The surface covered by this nanobody (VHH) consisted of β-strands and adjoining loops, rich in aromatic side chains and interspersed with charged ones. It belonged to a bacterial (S)-ureidoglycine aminohydrolase cupin domain-containing protein.

Target sequence: MSKIIVTKLTEKEITDRKIKSWPIWSKEISRFSWTYDSDEECQILEGEFRVETAEGIFEVKAGDFVVFKKGLECVWDITKPVRKHYNFPE

Starting binder sequence: EVQLVESGGGLVQPGGSLTLSCAASGFKGRFYQMAWYRQAPGKKRELVAGISMGFHIDYMDSVKGRFTISRDNAKNSVYLQMNSLRAEDTAVYYCAAGRGPSDEFDYWGQGTLVTVSS

This is the structural model for those sequences.
């Protein structure tokens, strides 16, 4: 089972979950490794990036909702500057 | 506006203990990483201890077994219990916090001075 899930939420789901009140994170074009030690949920507002994992490469862009699962080891490869809401669902 | 405010610094004898605290205000949500850095006169700022949202902890070698980092996510606070203090621990200690999956820290406190003198 992949430890990254890329999907899209409806505007109603975004509103109902109050995602617009989540804190914002931004990152310029860059490439870096990361290991997730807790789950993270993200609503991508701007940008494009790839997440390279042992299971494959996942393309992510503005509008996507992404869940990164605890234990994921990956490389972020940002190709257009990213802005996102994020949350730790615990 | 997001602020990190350190407290708990002071003058202490070798072998003594101090507890540093750092509280964040003006930030909704939780920080992914929180950390303590220190800077002694004439030296570069160095990581002392870090703690992630998942409670992964890392210490610099010279403080292992003597210092303990912890965090309270409900209060957006991070703490450093410093035991068995030595003269070389004398420094300004800085709280740092980061929002995303990166080693970069977005917010820094103004620092609190710890002086360990015989």

Residues were numbered sequentially along each chain, not by an antibody scheme. All structures and effects on binding were computed rather than measured, each outcome reflecting how a structure prediction model rated the interface.

In the starting model, the binder's CDR1 lay against target Pro23, Trp34, Tyr86 and Phe88, and its CDR2 met Asp37 and Phe88. CDR3 reached target Ile24, Trp25, Trp34, Trp76 and Tyr86, and formed a salt bridge from binder Glu104 to target Lys27. Each variant was made from, and compared with, the incumbent, meaning the best design up to that point.

## Variant 1: P101L

Binder Pro101, in CDR3, packed against target Trp25, Trp34 and Trp76. The takeaway for P101L was that predicted binding deteriorated, and the starting design remained the incumbent. The variant could not be placed reliably on the target. Leucine is also hydrophobic, so the loss suggested a need for proline's compact ring or its restraint on the backbone.

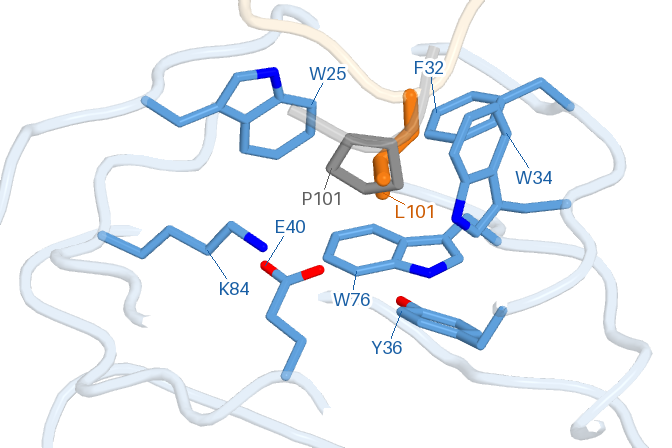
P101L near target Trp25, Trp34 and Trp76, with the old side chain in gray, the new one in orange and target residues in blue. Dashes in these pictures mark polar contacts in a single prediction; the discussion ignores those that don't recur across predictions.

## Variant 2: D103E

Binder Asp103, in CDR3, only grazed target Trp34. Judged against the incumbent, D103E conferred essentially no change in predicted binding and was not kept. Glutamate made the same marginal contact, while binder Arg99 lost its backbone hydrogen bond to target Tyr86. This peripheral site apparently had room for a longer side chain of the same charge.

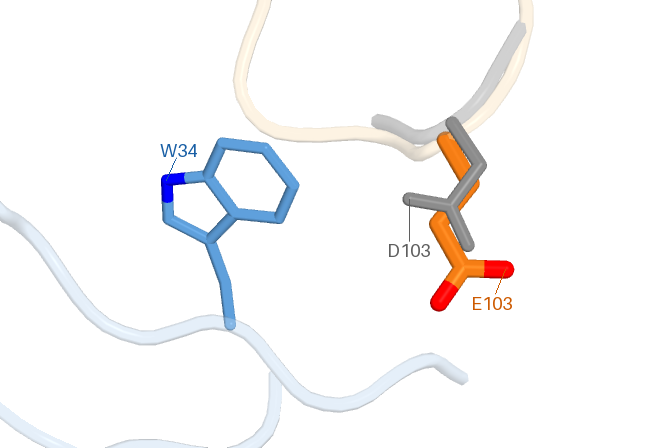
D103E beside target Trp34.

## Variant 3: P101Q

Glutamine replaced the CDR3 proline that rested on target Trp25, Trp34 and Trp76. Put simply, P101Q was predicted to make the binder stick less tightly, and the incumbent stood. No dependable binding geometry emerged. A flexible, polar amide was probably a poor substitute for a rigid ring that can lie against aromatic faces.

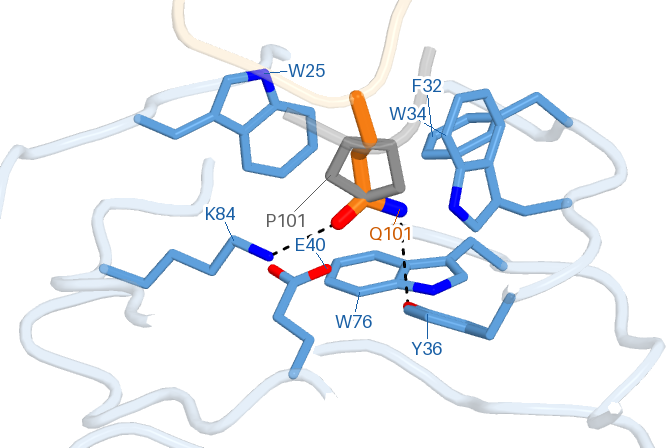
P101Q with target Trp25, Trp34, Trp76 and neighboring residues.

## Variant 4: P101Y

This change put an aromatic side chain where binder Pro101 met the target's tryptophan cluster. For P101Y, the computed result was that binding deteriorated, so proline was retained. The pose was too uncertain to assign contacts. Although tyrosine can stack with tryptophan, it may have been too large here, and it would not constrain the loop as proline does.

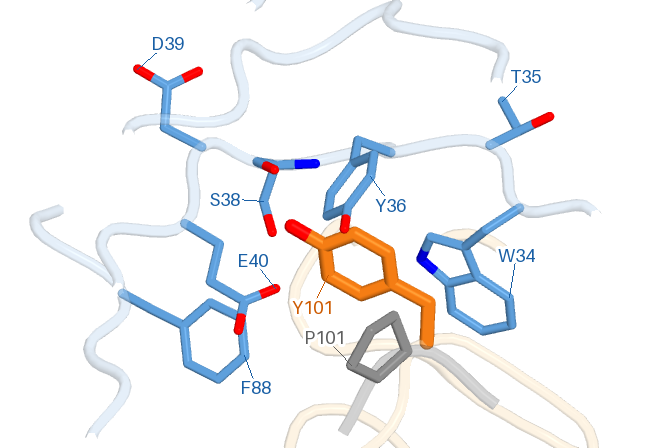
P101Y laid onto the incumbent's pose, near target Trp34, Tyr36, Glu40 and Phe88.

## Variant 5: G29I

Binder Gly29, in CDR1, lay just within reach of target Pro23. Relative to the incumbent, G29I conferred diminished binding in the prediction and was set aside. The model gave no trustworthy arrangement of the complex. Because glycine had made so little contact, the cost may have come from forcing a branched residue into a loop that needed backbone freedom.

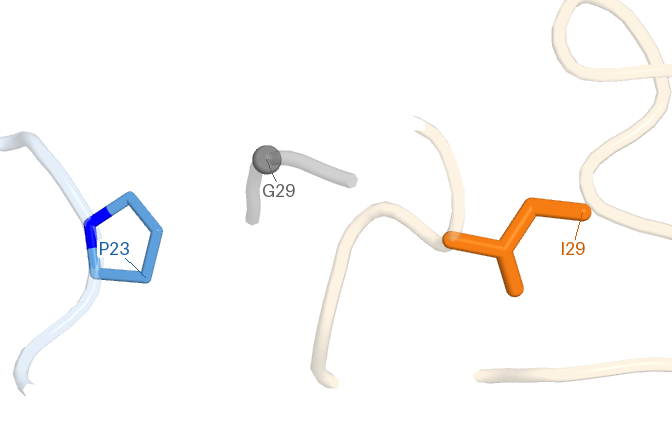
G29I superimposed on the incumbent's pose, beside target Pro23.

## Variant 6: S102N

Binder Ser102, in CDR3, made glancing contacts with target Trp25, Lys27 and Trp34. In short, S102N was predicted to make the binder stick far more tightly, and this variant became the incumbent. Asn102 packed against target Phe32. Elsewhere, binder Tyr32 gained a hydrogen bond to target Lys84 and packing with Tyr86, while binder Arg99 lost its backbone hydrogen bond to that tyrosine. Asparagine may have favored a loop shape that seated the wider interface better.

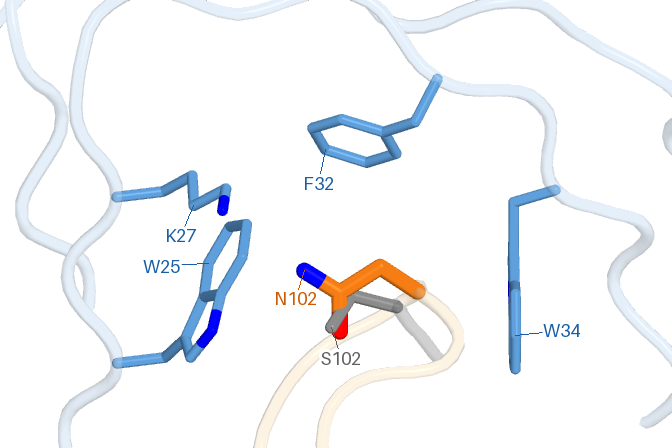
S102N among target Trp25, Lys27, Phe32 and Trp34.

## Variant 7: Y32K

Binder Tyr32, in CDR1, packed against target Trp34, Glu40, Tyr86 and Phe88 and hydrogen-bonded to Glu40 and Lys84. The upshot of Y32K was that modelled binding deteriorated sharply, and tyrosine stayed. Lysine still lay against target Trp34 and Phe88, with a salt bridge to Glu40 and a hydrogen bond to Ser38, but no longer engaged Tyr86 or Lys84. Binder Arg30 lost its backbone hydrogen bond to target Tyr86, and binder Pro101 gained contact with target Phe32. The new charge pair apparently could not replace a ring that combined broad packing with a hydrogen-bonding hydroxyl.

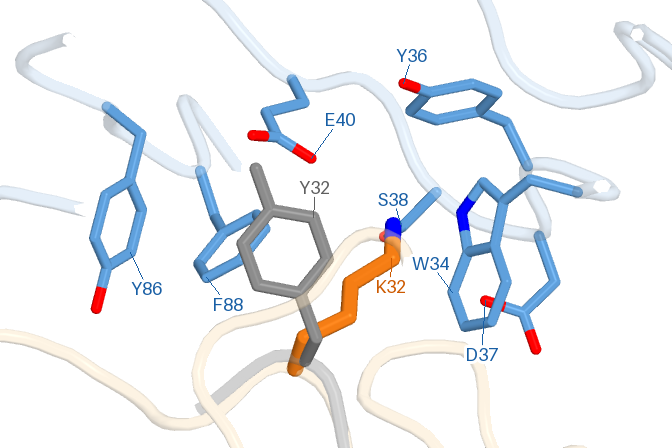
Y32K with target Trp34, Ser38, Glu40, Tyr86 and Phe88.

## Variant 8: G100M

Binder Gly100, in CDR3, brushed target Trp25 and Trp34. Compared with the incumbent, G100M conferred greatly diminished predicted binding and was discarded. Its position on the target could not be established. Methionine may have crowded the tryptophans or distorted the turn that presented binder Pro101 to them.

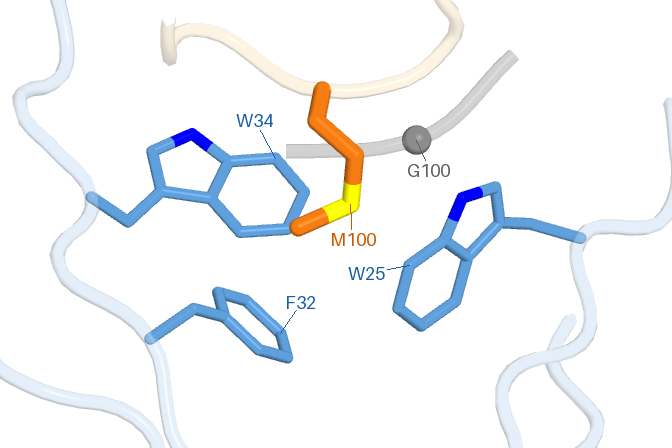
G100M near target Trp25, Phe32 and Trp34.

## Variant 9: F27K

Binder Phe27, in CDR1, rested on target Pro23. Put plainly, F27K was expected to make the binder stick far less tightly, and it was not adopted. Lysine found no lasting contact. Binder Tyr32 lost its hydrogen bond to target Lys84 and its packing with Tyr86, although binder Arg30 gained a hydrogen bond to the backbone of target Phe88 and binder Pro101 reached target Tyr36. These shifts suggested that the nonpolar phenylalanine contact helped position CDR1.

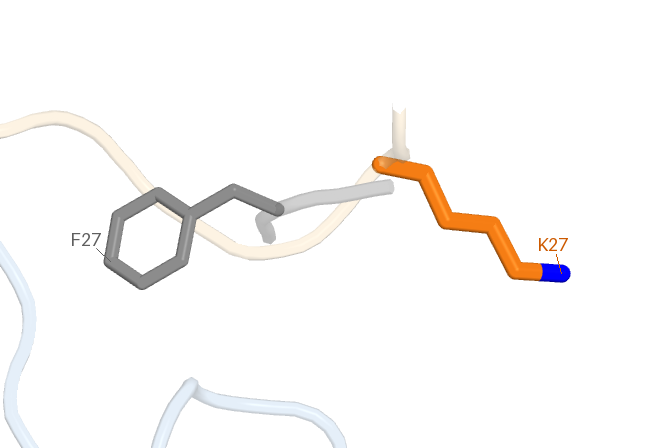
F27K with the earlier binder laid onto the new pose and no target residue close enough to be drawn.

## Variant 10: R99T

Binder Arg99, in CDR3, hydrogen-bonded to the backbone of target Ile24 and lay against Trp25 and Tyr86. The takeaway for R99T was that predicted binding improved, and the change joined S102N in the incumbent. Threonine kept only the packing with target Tyr86, so the contacts did not explain the gain. A short, neutral side chain may have been easier to accommodate than a long, charged one.

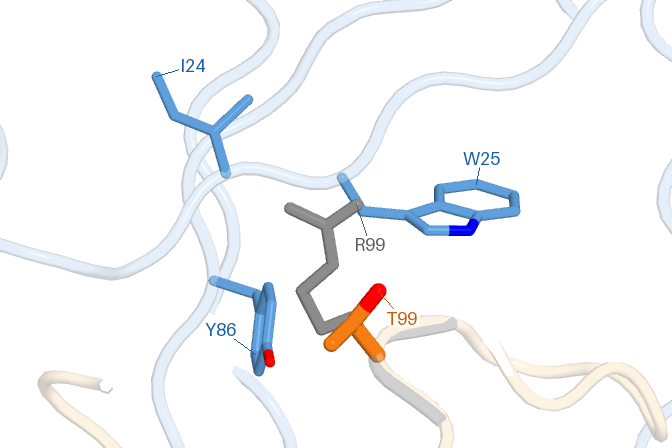
R99T beside target Ile24, Trp25 and Tyr86.

## Variant 11: G54S

Binder Gly54, in CDR2, hydrogen-bonded through its backbone to target Asp37. Judged against the incumbent, G54S conferred much weaker computed binding, and glycine was kept. No well-defined complex was obtained. The turn facing Asp37 may have required backbone angles that glycine adopts easily and serine does not.

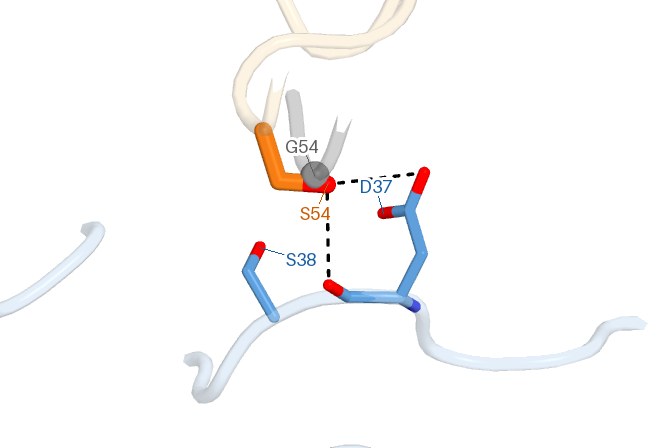
G54S near target Asp37 and Ser38.

## Variant 12: S52G

Binder Ser52, also in CDR2, formed a hydrogen bond to target Asp37. Simply stated, S52G was predicted to make the binder stick more tightly, and it was carried forward with S102N and R99T. Glycine scarcely reached Asp37, but the backbones of binder Phe55 and His56 now hydrogen-bonded to it. Binder Met53 gained packing with target Ser38, while binder Thr99 lost its packing with target Tyr86. Removing the serine side chain probably let the loop close around the carboxylate.

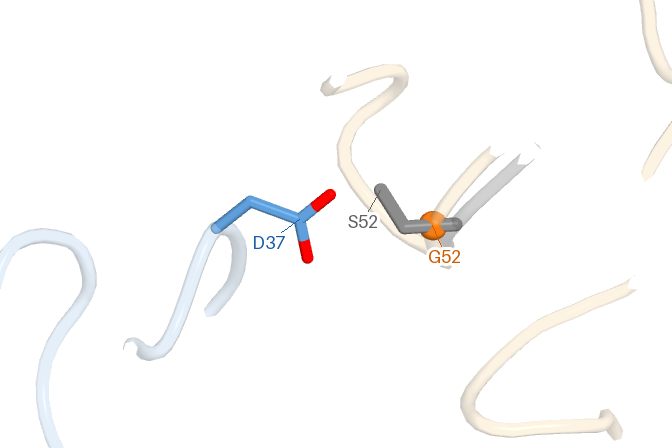
S52G beside target Asp37.

## Variant 13: P101L

In the updated incumbent, binder Pro101 still sat against target Trp25, Trp34 and Trp76. The result for P101L in this background was that predicted binding deteriorated greatly, and the change was rejected. The leucine variant again lacked a reliable pose, suggesting that the intervening changes had not relaxed the need for proline's shape.

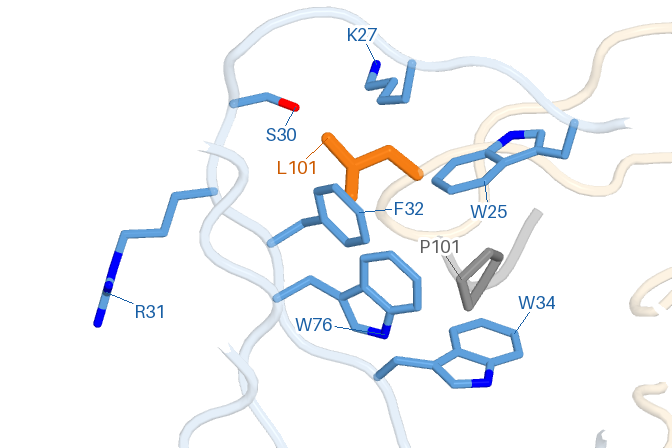
P101L laid onto the incumbent's pose, near target Trp25, Phe32, Trp34 and Trp76.

## Variant 14: D103L

Leucine replaced binder Asp103, the CDR3 residue at the edge of target Trp34. Set against the incumbent, D103L conferred diminished modelled binding and was dropped. Leucine touched Trp34 just as lightly, so the contacts offered no explanation. Given that glutamate had been tolerated, this position may have preferred an acidic or at least polar group.

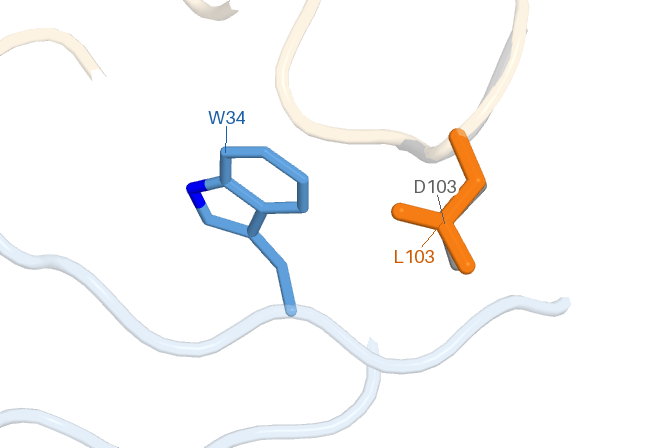
D103L beside target Trp34.

## Variant 15: F55A

Binder Phe55, in CDR2, made a backbone hydrogen bond to target Asp37. In brief, F55A was predicted to make the binder stick less tightly, leaving the incumbent in place. Alanine preserved that bond, so the loss was not evident from the contacts. The aromatic ring may instead have supported the loop from within the binder.

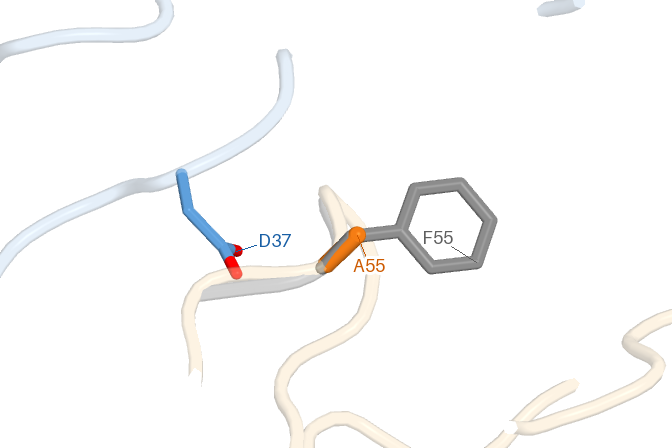
F55A near target Asp37.

## Variant 16: G29P

Proline was placed at binder Gly29, where CDR1 skimmed target Pro23. For G29P, the conclusion was that computed binding deteriorated severely, and glycine remained. The model could not settle on a binding mode. Proline, like isoleucine, restricts the backbone, so both results were consistent with a loop conformation that depended on glycine.

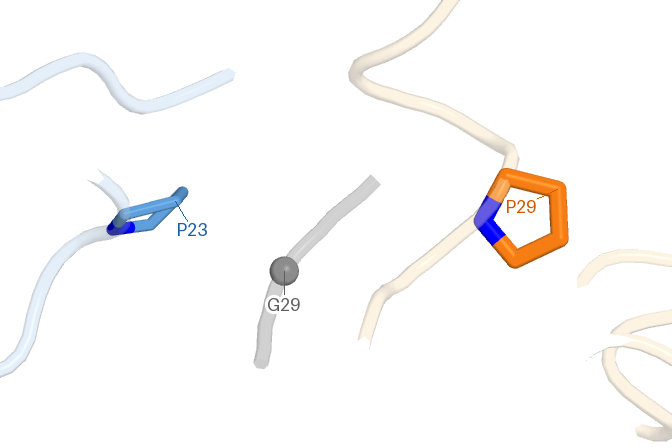
G29P superimposed on the incumbent's pose, beside target Pro23.

## Variant 17: N102S

This change returned binder Asn102, which lay against target Phe32, to the starting serine. Relative to the incumbent, N102S conferred diminished predicted binding, so asparagine was retained. In this background serine also packed against Phe32. That contact alone therefore did not account for asparagine's advantage, which may have involved a closer fit or the conformation of CDR3.

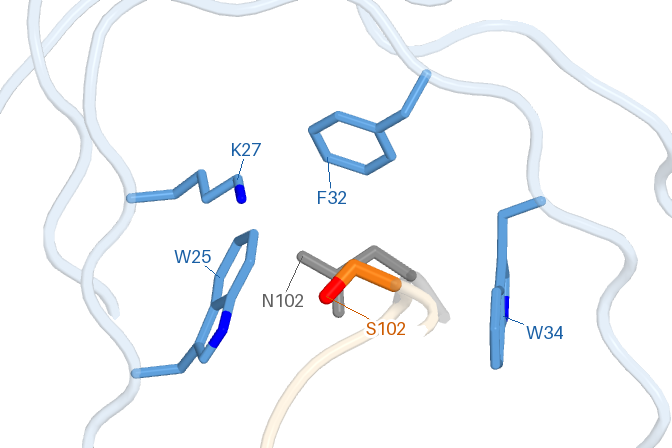
N102S among target Trp25, Lys27, Phe32 and Trp34.

## Variant 18: P101Q

Glutamine was substituted for the current incumbent's Pro101, the CDR3 contact with target Trp25, Trp34 and Trp76. Put simply, P101Q was predicted to make this binder stick far less tightly, and it was not kept. Its contacts could not be assigned with confidence. As with the other replacements here, loss of the small, rigid ring was the likeliest cause.

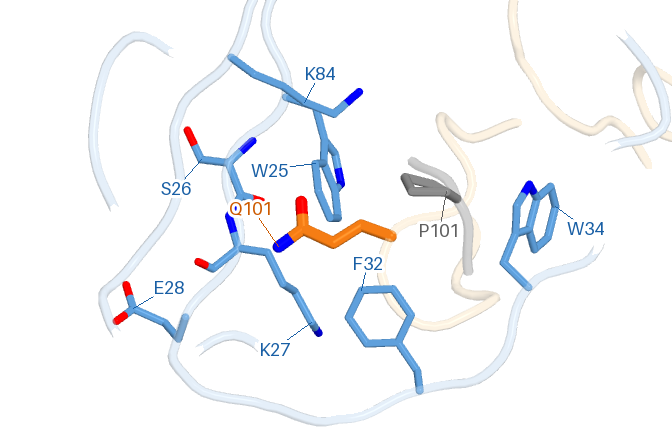
P101Q laid onto the incumbent's pose, near target Trp25, Lys27, Phe32 and Trp34.

## Final design and target preferences

The best design combined S52G+R99T+S102N. Its predicted binding was far better than that of the starting design, and its interface was modelled with confidence.

Final binder sequence: EVQLVESGGGLVQPGGSLTLSCAASGFKGRFYQMAWYRQAPGKKRELVAGIGMGFHIDYMDSVKGRFTISRDNAKNSVYLQMNSLRAEDTAVYYCAAGTGPNDEFDYWGQGTLVTVSS

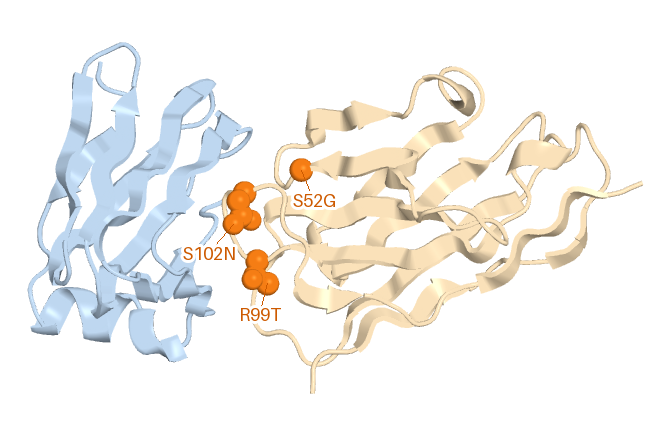
The whole final complex, with the target in pale blue, the binder in pale orange and side chains that differ from the start as orange spheres.

The predictions favored a binder that met this aromatic surface with rings of its own: Pro101 against target Trp25, Trp34 and Trp76; Phe27 against target Pro23; and Tyr32 among target Trp34, Tyr86 and Phe88, with hydrogen bonds to Glu40 and Lys84. In CDR3 they preferred asparagine to serine at position 102, threonine to arginine at 99, and an acidic residue at 103. Target Asp37 was best engaged by the backbone of binder residues 54 to 56, with glycine at 52 and 54 and phenylalanine at 55. The salt bridge from binder Glu104 to target Lys27 persisted, although its contribution was not tested.

The predictions disfavored replacing binder Pro101 with leucine, glutamine or tyrosine, exchanging the CDR1 aromatics for lysine, and adding side chains at binder Gly29, Gly54 or Gly100. Overall, ring packing and loop shape appeared to matter more than an added charge pair or an individual side-chain hydrogen bond.